# A nanobody against a DUF1934 domain-containing protein

The nanobody covered a surface of strands and glycine-rich loops on its target, a DUF1934 domain-containing protein from Bacillota. None of the designs was made or assayed, so all structures and binding outcomes here are computed.

Target sequence: MAEHVQITVRSTSRFGGQEDQLIFRGTGTLEKLPEGWHLRYEAANEADGSAIVSDVKLETATHRAVVINEADSGGYGLLLDPKTPTATRIDGGDGGSLTLNVVTQEVAWQLSRQGHGFITLAYTLLIGTQPLSVLRVELTLTKEENRT

Starting nanobody: QVQLVETGGGLVQAGGSLRLSCAASGRTFSTYTMAWFRQAPGTEREFVALINIKSTAVYADSVKGRFVISRDNDKNMAYLQMNSLKSEDTAIYYCGASRSANVLRLLSPRGYDYWGQGTQVTVSS

The two are predicted to dock like this:
């Protein structure tokens, strides 16, 4: 029983003293499952139109998030676990890969079955033990209505 | 706004070294993240290394410890020092430039706005 939603994604990243802020807008589906929540969405960058397709699973028992992102710039998966570092492998084309450690500062949400709410994901990407980038991703969901 | 020209490629035996240079035209070189990508026949362009405007460097796993990226903003140059070369390093190496500060975009060729023509590196066994 998935609810159709409108999504705004505000992503702030810091990399080596540079900051970037991206806003994506789009639509998707929100479903309550026994184990948590499942959000799937497709959105476009407000500034340049580039697209992202994202699959977000929120686990109530563990308070973790599993995020699978597919973008024009490539795809990656994240396990965001506030209790322990995880790792991800970022593909940089057909053979250029990079293994990053992930330290999660926050996985929080307040969601309704009617398709309203928010999700906050805050995490740090590291090479080994050295911080590389800090990210904060805030998703706002509203029930999709008829277009006017 | 930015034109990029790579030099320094050539033929080298395995275990050898090469230094690639990327000369940039334009007044705004210091505002770009610079990167090296490479492409072997039958493959897509793959990430090798990048260096942001604050000289923070990131390397693909396959080149860590062997390659060093650097930049010289006074000369509008980026460099890739390649040591302990292996036959699998054989490729055309491309220099790219981007204004993005998002590291996840910068690991993909699509995160770069400007590219050079490439320089061939051939590592013989």
């Amino acid at each position: 029983m998935a609810e159709h939603v409108q999504i705004t994604v505000r992503s702030t990243s810091r990399f080596g003293g540079q900051e970037d802020q991206l806003i994506f807008r789009g639509t998707g589906t929100l479903e309550k499952l026994p184990e948590g929540w499942h959000l799937r969405y497709e959105a476009a960058n407000e500034a340049d139109g580039s697209a992202i397709v994202s699959d977000v699973k929120l686990e109530t028992a563990t308070h973790r998030a599993v995020v699978i992102n597919e973008a024009d710039s490539g795809g990656y998966g994240l396990l965001l676990d506030p209790k322990t570092p995880t790792a991800t492998r970022i593909d940089g084309g057909d053979g250029g890969s990079l293994t990053l450690n992930v330290v999660t500062q926050e996985v929080a949400w307040q969601l309704s079955r009617q398709g309203h709410g928010f999700i906050t994901l805050a995490y740090t990407l590291l090479i080994g033990t050295q911080p590389l980038s800090v990210l904060r991703v805030e998703l706002t969901l509203t029930k999709e209505e008829n277009r006017t | 706004q930015v034109q990029l020209v790579e030099t320094g490629g050539g033929l080298v035996q395995a275990g050898g070294s090469l230094r690639l240079s990327c000369a940039a035209s334009g007044r705004t070189f210091s505002t770009y993240t610079m990167a090296w990508f490479r492409q072997a026949p039958g493959t897509e362009r793959e990430f090798v290394a990048l260096i942001n405007i604050k000289s923070t460097a990131v390397y693909a796993d396959s080149v860590k410890g062997r390659f060093v990226i650097s930049r010289d903003n006074d000369k509008n140059m980026a460099y890739l020092q390649m040591n302990s070369l292996k036959s699998e390093d054989t490729a055309i190496y491309y220099c790219g430039a981007s204004r993005s500060a998002n590291v996840l975009r910068l690991l993909s060729p699509r995160g770069y706005d400007y590219w050079g023509q490439g320089t061939q590196v051939t590592v013989s066994s």

Numbering runs sequentially along each chain, without an antibody scheme. At the start, CDR2 lay around target F15, CDR3 reached a hydrophobic patch including Y76, I90 and L125, and framework residues ran alongside target G92 to T99. Each candidate was compared with the parent sequence, the best design up to that point.

## CDR3 and the CDR2 turn

The first candidate, L104N/S108G, reduced predicted binding. Binder L104 had packed against target Y76, I90 and L125, whereas asparagine reached only Y76, with a hydrogen bond. G108 lost the serine's hydrogen bond to the backbone of target S73. A polar amide probably suited the hydrophobic patch poorly, though either edit could have been responsible.

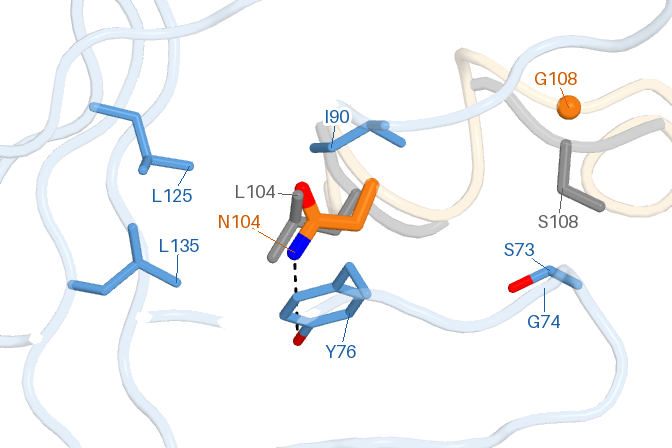
L104N/S108G near target S73, Y76, I90 and L125, with old side chains in gray, new ones in orange and target residues in blue. The close-ups each come from a single predicted structure, whose polar contacts are dashed; the discussion ignores those that don't recur across predictions.

With K54N/S100R, the modelled interaction got stronger. Binder K54 and S100 had only grazed the target. N54 hydrogen-bonded to the backbone of target G16, and R100 formed a salt bridge with D48, while binder N102 gained a hydrogen bond to target S13. Both new side chains found polar partners, so the credit could not be divided. This became the parent sequence.

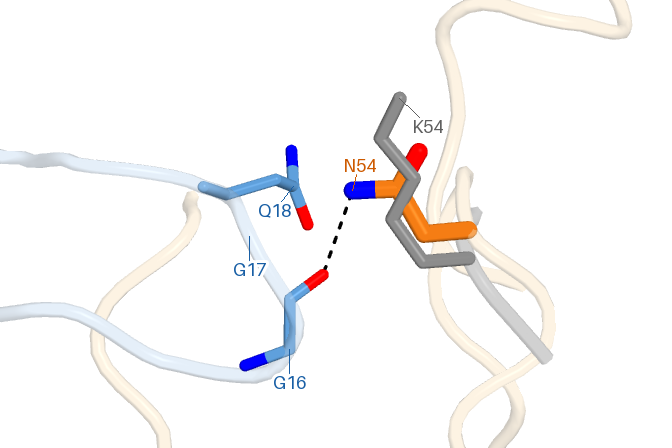
K54N beside target G16, G17 and Q18.

N52T/N54L/R105Y/L106A underperformed in silico. T52 and L54 kept some packing around target G16 but lost the asparagines' hydrogen bonds to the backbone there and, for position 52, to Q18. Binder R105 had paired with target D48, bonded to S50 and touched L22, while tyrosine merely rested on S73. A106 still touched target F15, as leucine had. The lost polar contacts were a plausible cause.

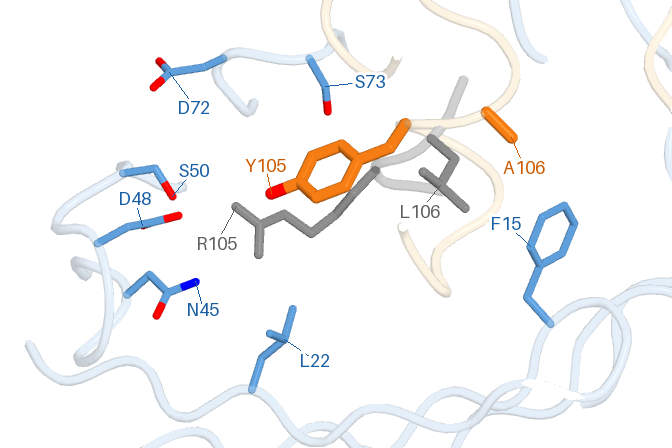
R105Y/L106A with target F15, L22, D48, S50 and S73.

R105K/P109N was less likely to bind, by the model. Lysine kept the contact with target L22 but neither the D48 salt bridge nor the S50 hydrogen bond, and binder N102 lost its hold on target S13. Position 109 had no stable contact either way. Arginine's branched tip may have mattered beyond its charge, although removing proline could also have loosened the loop.

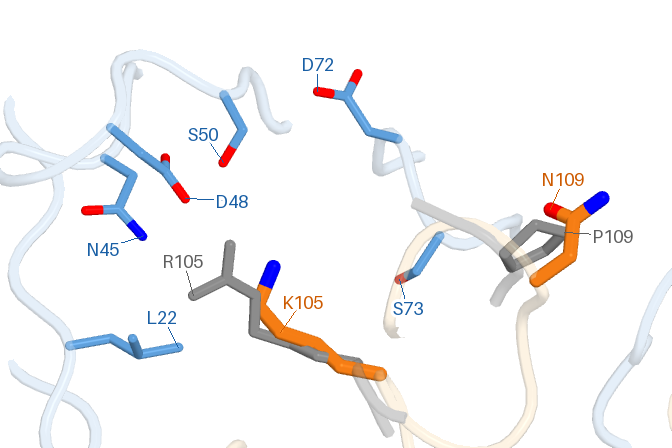
R105K/P109N near target L22, D48 and S50.

## CDR3 on the target's strands

L104F improved predicted binding. Phenylalanine kept the leucine's contacts with target Y76, I90 and L125 and extended to L78, Y123 and L135, suggesting that the larger nonpolar ring filled the patch better. Elsewhere, binder N52 lost its hydrogen bonds, while T31 and T33 bonded to target Q18. The edit was carried forward.

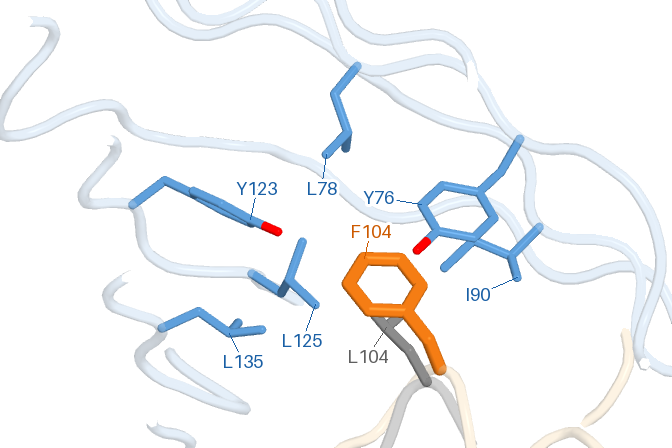
L104F among target Y76, L78, I90, Y123, L125 and L135.

Y59I/A101R/V103Q/F104K weakened the modelled interaction sharply. No reliable pose emerged, so the new contacts were unknown. In the parent sequence, Y59 had brushed target L98, A101 had lain along Q18 to D20, and V103 had packed on F15 and L132. Burying lysine in place of F104 would be costly, but no single edit could be blamed.

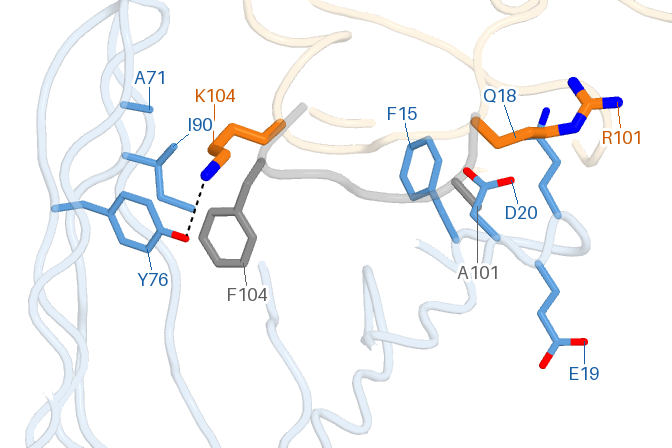
F104K and A101R with target Q18, E19, D20, Y76 and I90.

Predicted binding fell with A101T. Alanine had packed on target Q18 and E19 and made a backbone hydrogen bond with D20. Threonine touched Q18 and D20 and bonded to S13, but the backbone bond disappeared, as did the bonds from binder N102 to S13 and from T31 and T33 to Q18. Its hydroxyl seemed to displace a neighbor's interaction rather than add to it.

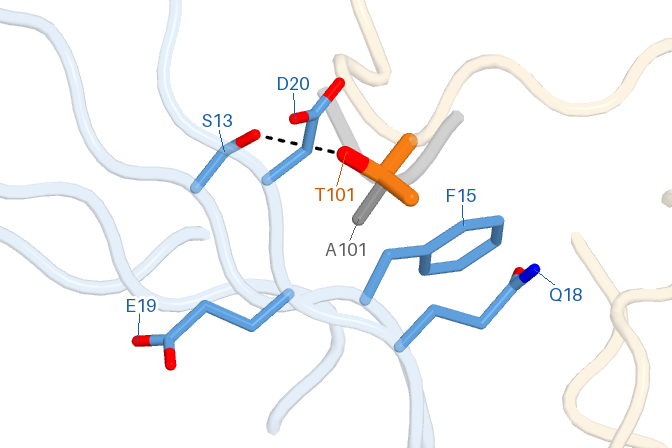
A101T beside target S13, Q18, E19 and D20.

## CDR3 charges and the hydrophobic patch

R110G left predicted binding essentially unchanged, and the parent sequence stayed. Arginine had formed a salt bridge with target D72, while glycine made no lasting contact. The bridge apparently contributed little, as is common for ion pairs exposed to water.

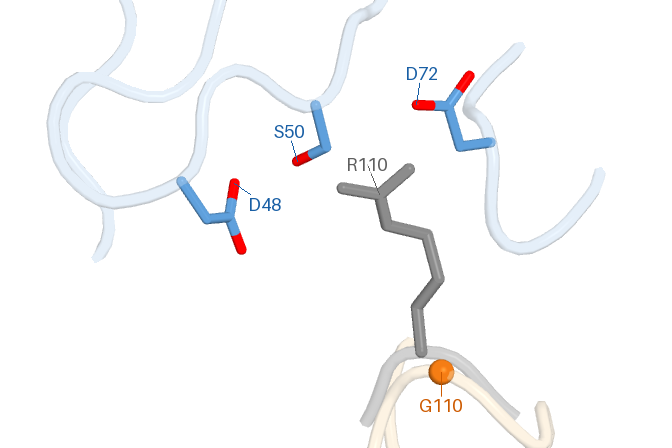
R110G near target D48, S50 and D72.

The candidate R100E/F104W underperformed in silico. Binder position 100 traded its salt bridge with target D48 for a negative charge close to D20. Tryptophan kept most of the phenylalanine's packing, added target T88 and L100, and hydrogen-bonded to Y123, but lost L135. Charge repulsion was a reasonable explanation, and the effect of tryptophan alone remained unresolved.

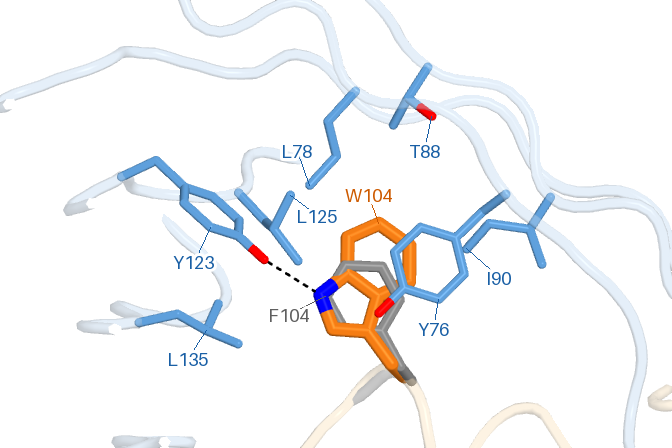
F104W among target Y76, L78, T88, I90, Y123 and L125.

## CDR2 and CDR3 around target F15

N52P made the design less likely to bind, by the model. Proline packed on target F15, as asparagine had, and also on G16, while binder T33 lost its hydrogen bond to target Q18. These small changes explained little, though proline's rigid backbone may have strained CDR2.

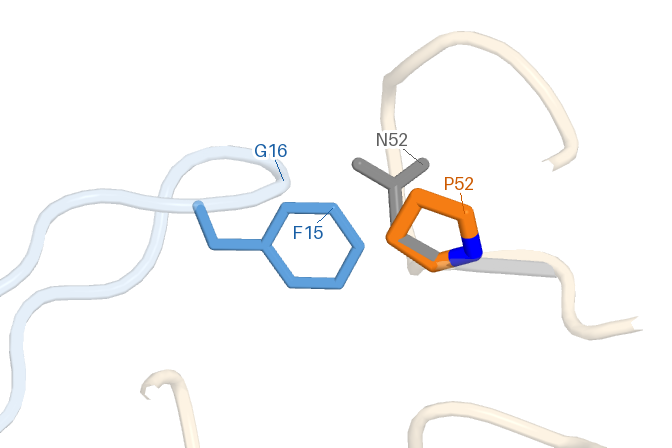
N52P against target F15 and G16.

For I53L/N102L/F104Y/L107Y, predicted binding was greatly reduced, and the model found no trustworthy pose. Binder I53 had packed on target G17 and Q18, N102 had bonded to S13, and F104 and L107 had shared I90. Leucine could not supply N102's side-chain bond, and the tyrosines might have crowded the patch, but neither idea could be checked.

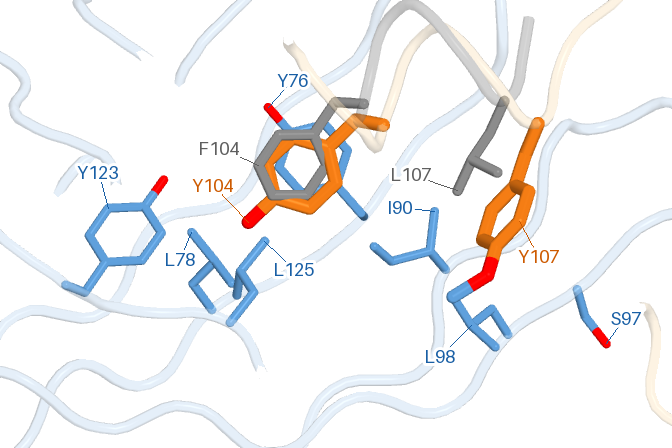
F104Y/L107Y with target Y76, I90, L98, Y123 and L125.

I53T/N54E/V58A/A101L outperformed the parent sequence in silico and replaced it. T53 exchanged isoleucine's packing for hydrogen bonds to target Q18 and the G16 backbone. E54 packed on G16, which asparagine had by then only skimmed, while A58 largely withdrew from L98 and L132. L101 lost alanine's backbone bond but packed across target F15, Q18, E19 and D20. Binder T33 also moved from bonding with Q18 to packing on F15. The gain belonged to the set, perhaps through polar contacts at the turn combined with nonpolar cover beside F15.

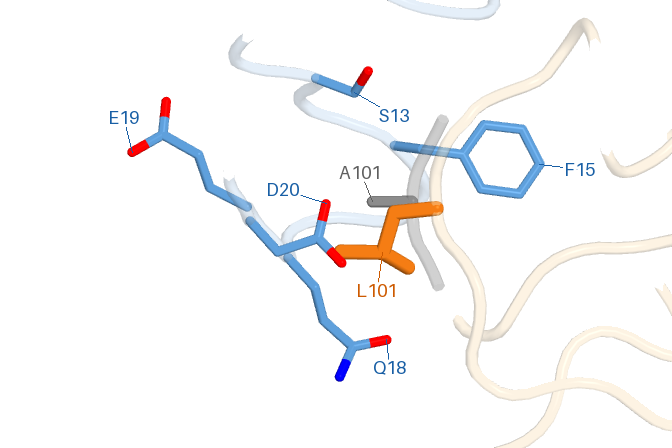
A101L against target F15, Q18, E19 and D20.

## CDR2 and the edges of the site

The modelled interaction held steady with T56I, which was not kept. Threonine had hovered near target Q130, P131 and L132. Isoleucine packed on Q130, and binder E44 gained a backbone hydrogen bond with target D94, with no evident net benefit.

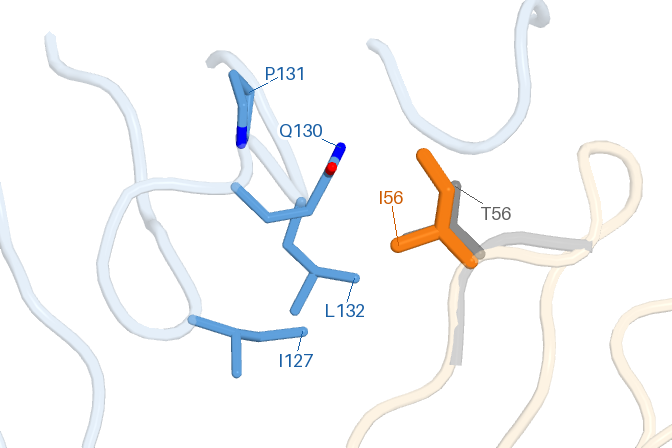
T56I near target I127, Q130, P131 and L132.

N52I/T53Y reduced predicted binding. I52 kept target F15 but lost G16. Y53 packed on both and bonded to the F15 backbone, giving up threonine's bonds to G16 and Q18. Binder R100 gained a salt bridge with target D20, but framework F47 lost its backbone pairing with G92. The bulkier pair may have shifted the whole nanobody.

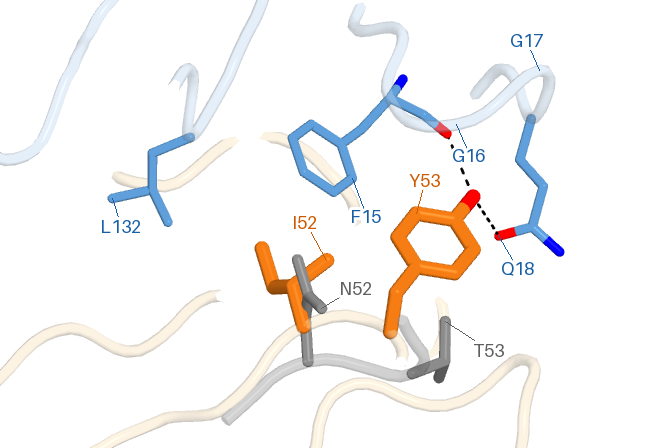
N52I/T53Y beside target F15, G16 and Q18.

The modelled interaction got weaker with E54L. Leucine added target F15 to glutamate's contact with G16, and binder N52 and T56 gained hydrogen bonds to the target backbone at L132 and P131. However, binder T33 left F15, and the pairing of F47 with target G92 again disappeared. Extra local packing seemed to come at the expense of the wider fit.

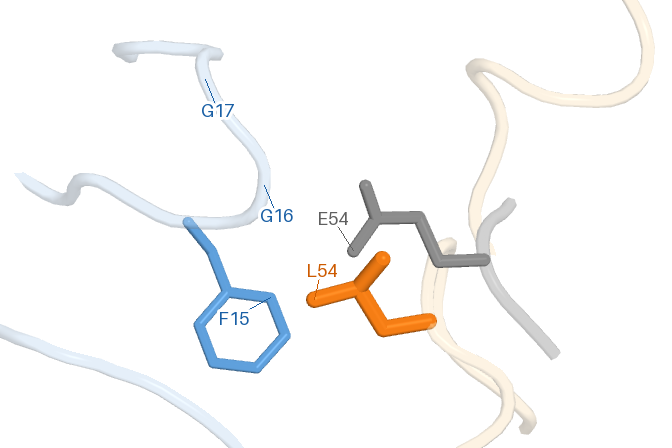
E54L beside target F15, G16 and G17.

N52Y/R110G underperformed by a wide margin in silico. Tyrosine packed on target F15 and L132 instead of F15 and G16, and binder T53 and E54 also lost G16 as S55 and T56 bonded to target Q130. G110 lost arginine's bond to the target D72 backbone. Since R110G had been neutral in an earlier parent sequence, tyrosine was the likelier cause, apparently drawing CDR2 off the turn.

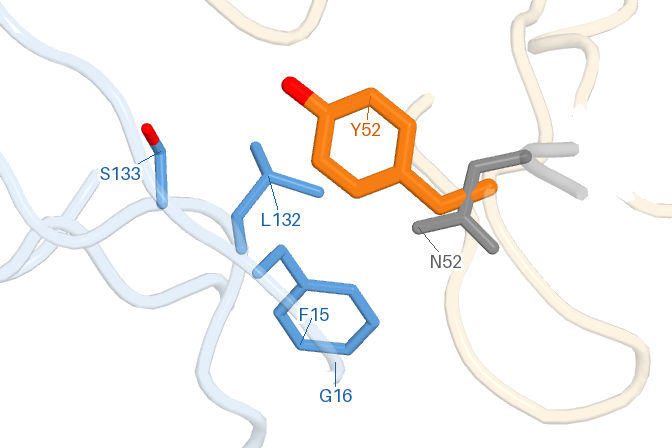
N52Y with target F15, G16, L132 and S133.

## What the predictions favor

The best design carried I53T/K54E/V58A/S100R/A101L/L104F. Its predicted binding was far better than the starting nanobody's, and its interface was modelled with confidence.

Final nanobody: QVQLVETGGGLVQAGGSLRLSCAASGRTFSTYTMAWFRQAPGTEREFVALINTESTAAYADSVKGRFVISRDNDKNMAYLQMNSLKSEDTAIYYCGASRRLNVFRLLSPRGYDYWGQGTQVTVSS

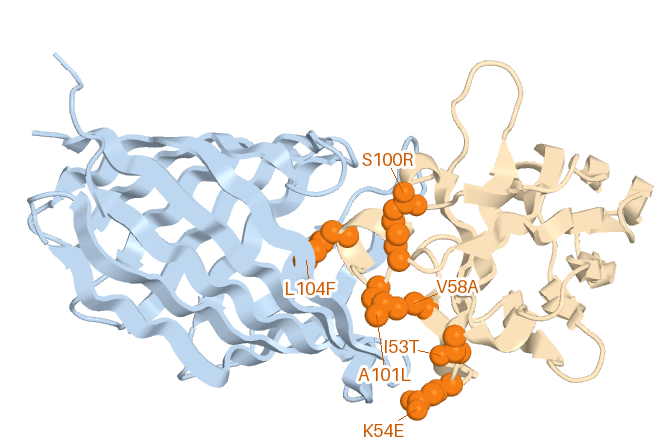
The final complex, with the target in pale blue, the binder in pale orange and side chains that differ from the start as orange spheres.

The predictions favored nonpolar side chains on the target's hydrophobic surfaces. The clearest case was phenylalanine at binder 104, against target Y76, L78, I90, L125 and L135, with L107 nearby on I90 and L98. Binder L101, V103 and L106 gathered around target F15.

At the target's G16 turn, the favored combination was polar: binder N52, T53 and E54. In CDR3, N102 bonded to target S13 and R105 paired with D48. R100 came with a predicted gain but had no steady final contact, and positions 56 and 110 tolerated the edits tried. Framework F47 and D61 paired with the target backbone at G92 and S97, and were never edited.

The predictions argued against proline at binder 52, leucine at 54 and threonine at 101. With less certainty, because other edits accompanied them, they also disfavored bulky residues at 52, acid at 100, polar or charged residues at 104, and replacing R105.